The target is the bacterial small ribosomal subunit protein bS20.

Target sequence: MANHKSAIKRAKQSEARRMRNRMRKSRMKTAIRKLEEAIRNNAVDEAVERLREATSIIAKTASKGTIHRNTASRKISRLTRKVNGLKAAQSA

Starting binder sequence: PDYSWIYDRHLQVARVISPGASEKDLQKAAMSEAAKVLGIDVDVDDFDGMTTDEIDRFVRELLQ

Every structure and binding outcome here is a computed prediction, and none comes from an assay.

The first design changed the binder's Tyr3 to Lys and Gln12 to Asn, and its predicted binding was far weaker than that of the starting binder, the current lead. Tyr3 had rested against the target's Ser63, while Gln12 hydrogen-bonded to Ser77 and touched Thr80. Lysine adds charge near a very basic protein and asparagine has less reach, but the variant could not be placed reliably, so both explanations are guesses.

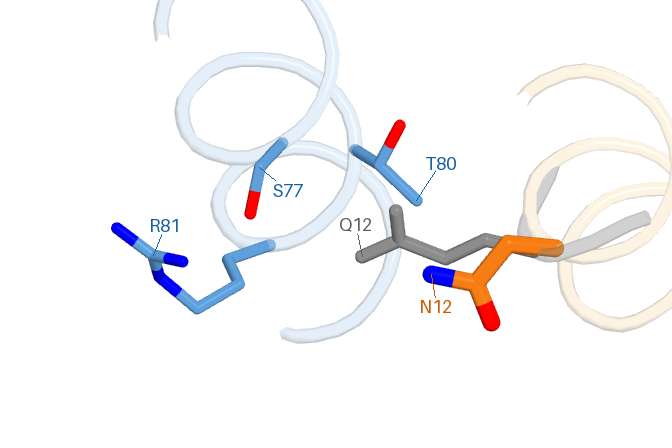
Gln12 to Asn near Ser77, Thr80 and Arg81, with the old side chain gray, the new one orange and the target's residues blue. Each close-up shows one of several predicted models, with close polar atoms joined by dashes; the text counts only contacts that most of the models share.

Next came Pro19 to Ala and Leu38 to Gly, and the computed verdict was strongly destabilizing for binding. The original residues only grazed the target, at Lys87 and Ser63 respectively, and no convincing complex emerged without them. Both edits add backbone flexibility, which may have loosened the binder's fold.

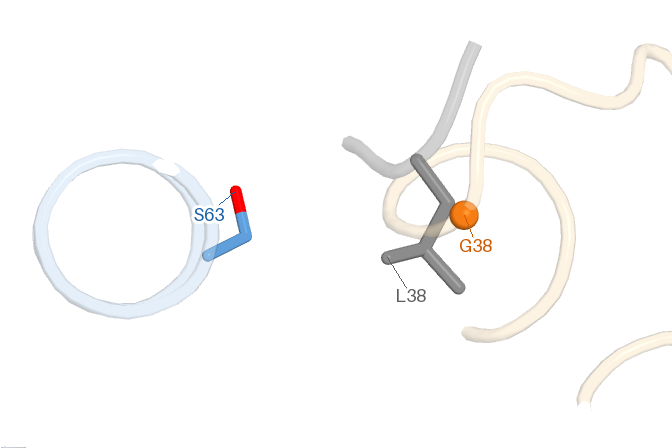
Leu38 to Gly near the target's Ser63, with the variant laid onto the earlier pose.

Following Arg9 to Leu and Lys36 to Met, the binder was predicted to bind more weakly. Leucine kept arginine's contact with the target's Ser73 and Ile76 but could not hydrogen-bond to Ser73, and Met36 gave up a faint touch on Lys60. New hydrogen bonds to Ser56 and Lys87 appeared elsewhere, while the binder's Trp5 and Ile6 both left Ala59.

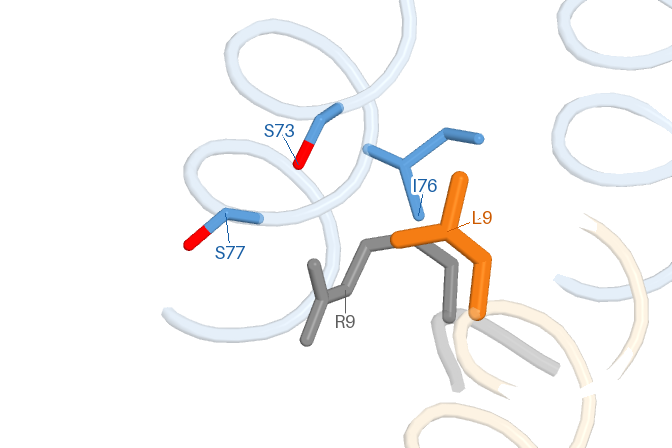
Arg9 to Leu beside the target's Ser73, Ile76 and Ser77.

Phe58 to Tyr was a predicted setback. Neither residue, in the binder's fourth helix, made lasting contact with the target. The binder's N-terminus gained polar bonds to the target's Arg69, and Trp5 traded packing for a hydrogen bond at Ser73, but Gln12 and Val13 lost Thr80. The added hydroxyl may have acted indirectly, through the fold.

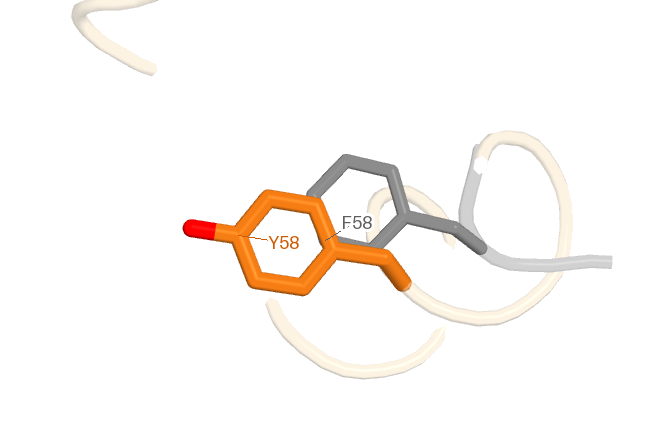
Phe58 to Tyr, with the old binder laid onto the new pose and no target residue close enough to draw.

A design with Val13 to Met and Pro19 to Asn was modelled as a much weaker binder than the current lead, and its position on the target was uncertain. Val13, in the first helix, had nestled among the target's Leu51, Thr55 and Thr80. Methionine may be too long for that space, though losing the proline near Lys87 could also have mattered.

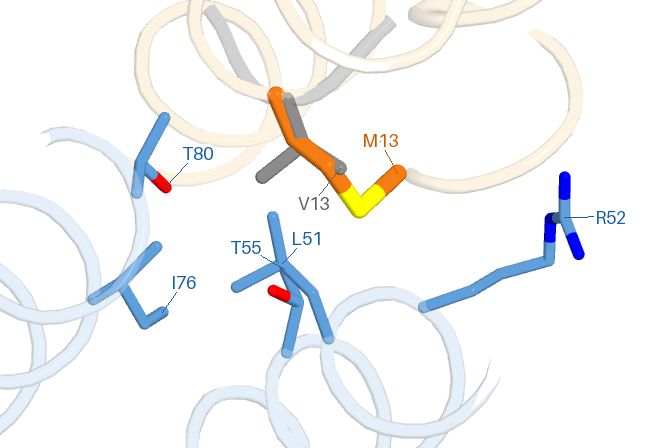
Val13 to Met among the target's Leu51, Arg52, Thr55, Ile76 and Thr80.

The binder bearing Trp5 to Leu and Arg9 to Gln fell far short of the current lead in the predictions, with no dependable binding position. Trp5 had spread its rings across the target's Ala59, Ala62, Arg69, Ala72 and Ser73. Small alanines leave room for a broad side chain, which leucine probably could not fill, and glutamine may not have reproduced Arg9's bond to Ser73.

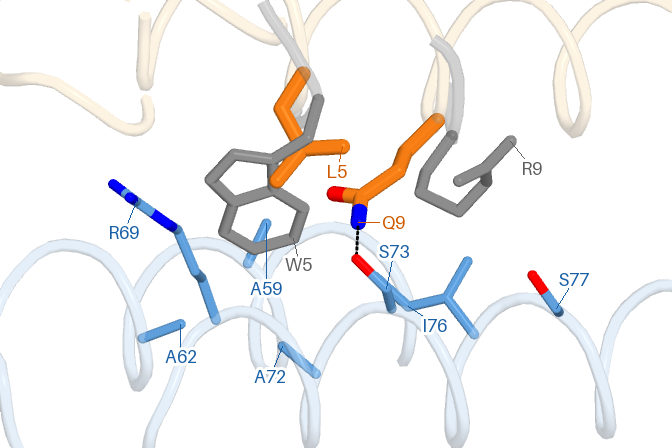
Trp5 to Leu and Arg9 to Gln facing the target's Ala59, Ala62, Arg69, Ala72, Ser73 and Ile76.

With Asp45 to Ser, predicted binding was stronger, and this design became the current lead. The position lies in the binder's third helix, and neither residue held a contact with the target, so the interface does not explain the gain. Removing a charge from an acidic stretch might have eased repulsion within the binder.

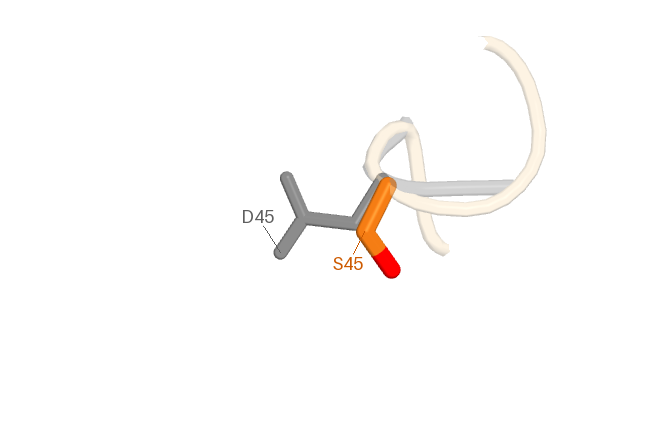
Asp45 to Ser, with no target residue close enough to draw.

Pairing Arg9 to Leu with Val16 to Ile was computed to be highly destabilizing for binding. Leu9 again lacked the hydrogen bond to the target's Ser73. Ile16 kept valine's contacts with Thr80 and Asn84 and its backbone bond to Lys87, but lost Val83. The binder's His10 gained a bond to Ser56, yet Tyr3 left Ser63 and Trp5 left Ala59 and Ser73, suggesting a poorer fit at the start of the helix.

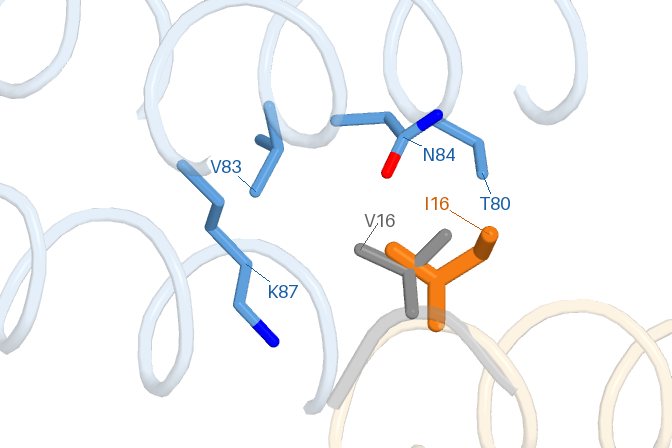
Val16 to Ile beside the target's Thr80, Val83, Asn84 and Lys87.

After Glu33 to Met and Val37 to Ile, both in the second helix, the binder was expected to hold the target more weakly. Like valine, Ile37 lay against the target's Ser56, Ala59 and Lys60, with a backbone hydrogen bond to Lys60. Met33 added only a glancing touch on Ser56. These contacts hardly explain the decline, though glutamate's charge may have suited the basic target.

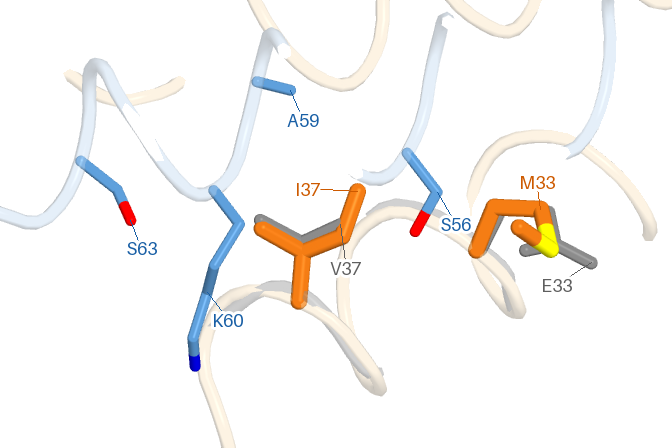
Val37 to Ile and Glu33 to Met near the target's Ser56, Ala59, Lys60 and Ser63.

Trp5 to Asp with Ile6 to Gln was a large predicted setback, and the binder found no reliable placement. Both original side chains had covered the target's Ala59, with tryptophan extending over Ala62 and Ala72. Polar groups are costly to bury against alanines, which plausibly outweighed any attraction between aspartate and the target's Arg69.

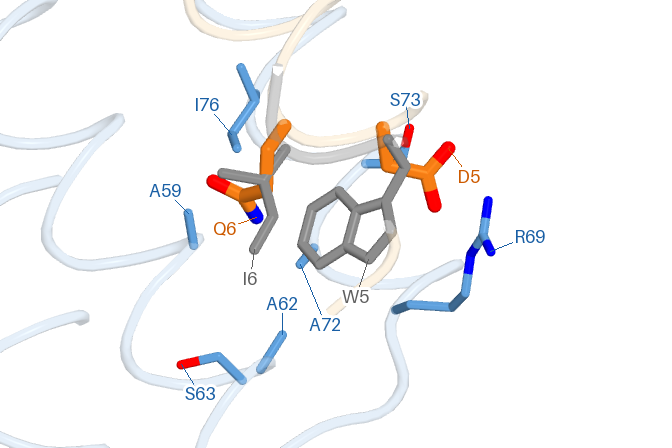
Trp5 to Asp and Ile6 to Gln, laid onto the earlier pose near the target's Ala59, Ala62, Arg69 and Ala72.

Tyr3 to Leu, made alone, gave a far weaker binder in the modelling. Leucine did not maintain tyrosine's contact with the target's Ser63, and the binder's Ile6 also came away from Ala59. This loop residue mattered more than its modest contact suggested, perhaps because tyrosine helps seat the beginning of the first helix.

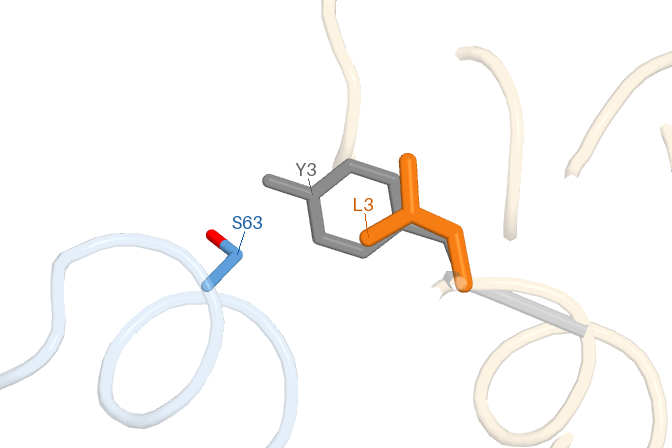
Tyr3 to Leu near the target's Ser63.

The design carrying Arg9 to Leu and Leu38 to Lys was predicted to underperform the current lead by a wide margin. Leu9 now touched only the target's Ile76, and Lys38 lost leucine's light contact with Ser63. The binder's His10 reached Ser56, but Tyr3 left Ser63 and Trp5 left Ala59 and Ser73. That tryptophan shift had accompanied every Leu9 design, hinting that arginine helps hold its neighbor in place.

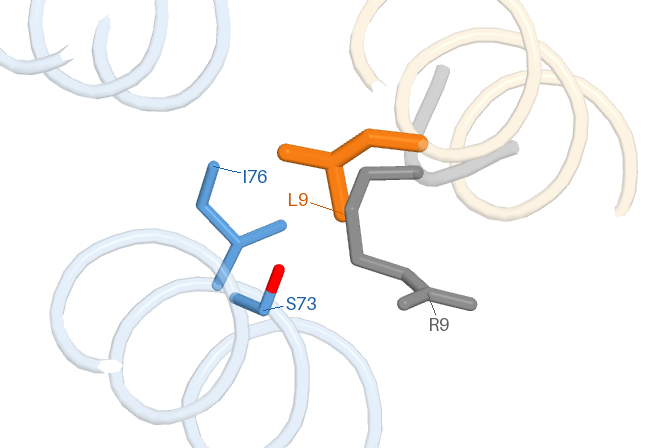
Arg9 to Leu near the target's Ser73 and Ile76.

In the variant with Tyr7 to Phe and Val44 to Thr, computed binding was stronger, making it the current lead, with Ser45 retained. Neither position engaged the target steadily before or after. One edit removed a hydroxyl from the first helix and the other added one to the third, so any benefit was probably internal to the binder and cannot be assigned to either.

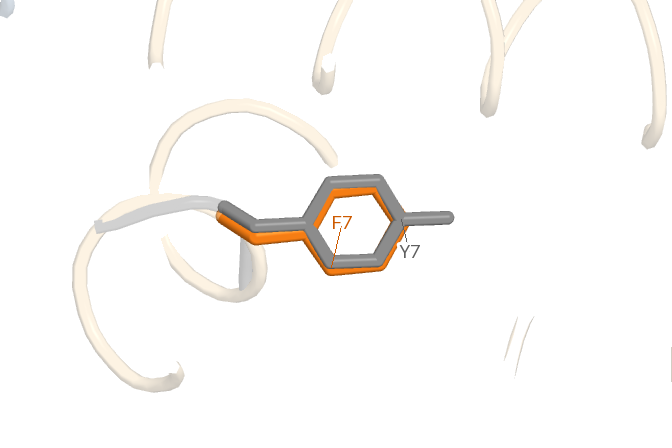
Tyr7 to Phe, with no target residue close enough to draw.

His10 to Phe with Gln12 to Met was predicted to stabilize binding, and both edits joined the current lead. Phe10 kept histidine's contact with the target's Thr55 and added Ser56. Met12 gave up the hydrogen bond to Ser77 but stayed against Ser77 and Thr80 and reached Ile76. Although the binder's Trp5 lost Ala59 and Val13 lost Thr80, the wider nonpolar coverage from the pair seems to have compensated.

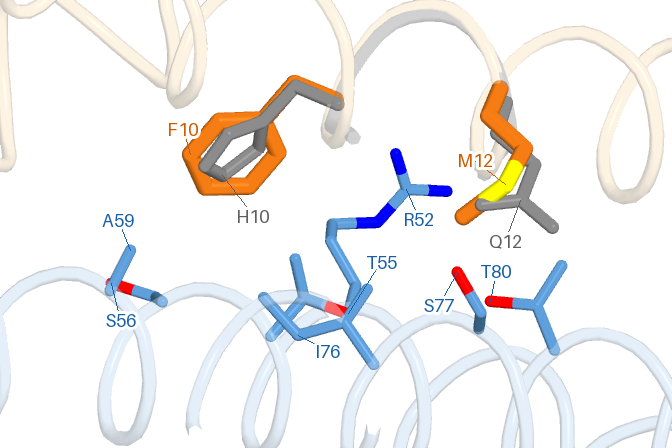
Gln12 to Met and His10 to Phe against the target's Thr55, Ser56, Ile76, Ser77 and Thr80.

Following Tyr3 to Phe and Val37 to Ala, predicted binding dropped sharply. Phe3 did not hold the target's Ser63, so a ring alone may be insufficient there. Ala37 merely brushed Lys60, losing valine's backbone bond and its contacts with Ser56 and Ala59, probably for lack of bulk. The binder's Trp5 regained Ala59, but Arg9 lost its bond to Ser73.

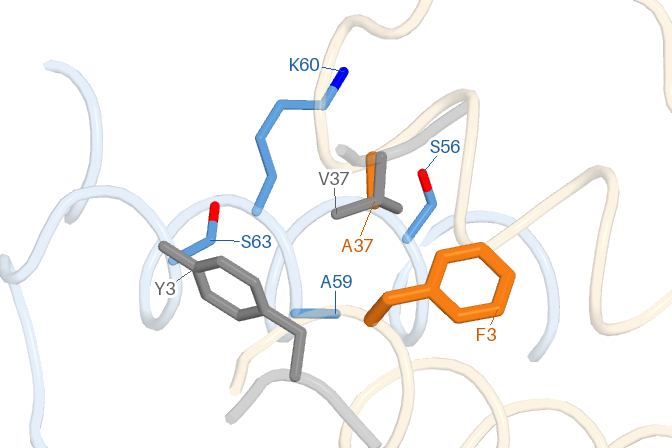
Val37 to Ala and Tyr3 to Phe near the target's Ser56, Ala59, Lys60 and Ser63.

Pro19 to Gln with Leu38 to His was a major setback in the predictions. Gln19 skimmed the target's Lys87 as proline had, while His38 lost Ser63. Elsewhere in the binder, Tyr3 left Ser63, Ile17 lost a backbone bond to Lys87, and Arg9 switched its hydrogen bond from Ser73 to Ser77. Changes at both ends of the first helix suggest that one or both original residues helped position it.

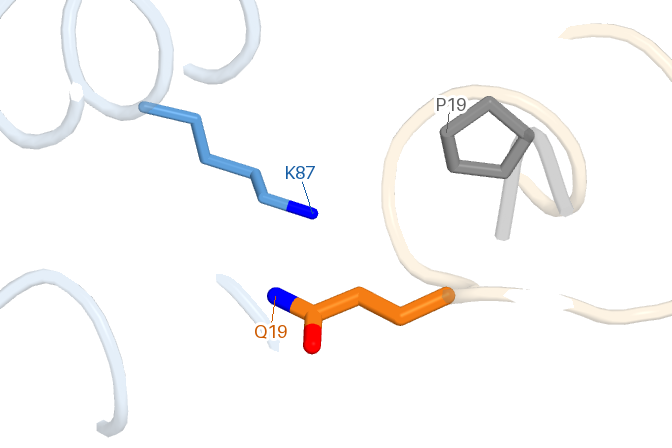
Pro19 to Gln near the target's Lys87, with the old binder laid onto the new pose.

The best design overall combined Asp45 to Ser, Tyr7 to Phe, Val44 to Thr, His10 to Phe and Gln12 to Met. It was predicted to bind far better than the starting binder, with a confidently modelled interface.

Final sequence: PDYSWIFDRFLMVARVISPGASEKDLQKAAMSEAAKVLGIDVDTSDFDGMTTDEIDRFVRELLQ

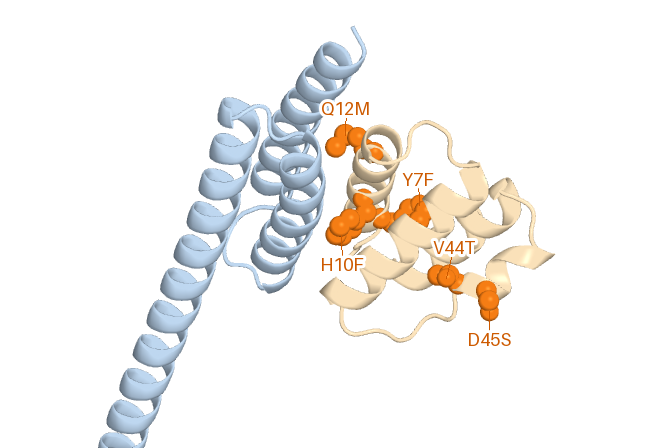
The final complex, with the target pale blue, the binder pale orange and side chains that differ from the start shown as orange spheres.

For this target, the predictions favor a binder helix with a largely nonpolar face laid along the target's helices. At one end, they favor the binder's Tyr3 against Ser63, a broad Trp5 over Ala62, Arg69 and Ala72, Ile6 on Ala59, and Arg9 hydrogen-bonded to Ser73. In the middle, they favor the nonpolar pair Phe10 and Met12, covering the target's Thr55, Ser56, Ile76, Ser77 and Thr80. Compact, branched side chains complete the binder's surface: Val13 at Leu51, Val16 at Val83, Ile17 at Val48 and Arg52, and Val37 at Ala59 and Lys60.

The clearest interface edit to avoid is Tyr3 to Leu. With less certainty, because the edits came in pairs, the predictions also disfavor shrinking Trp5, putting polar groups over the target's alanines, resizing the interface valines, or replacing Arg9, Pro19 or Leu38. Positions away from the target deserve attention too, since edits there moved predicted binding in both directions.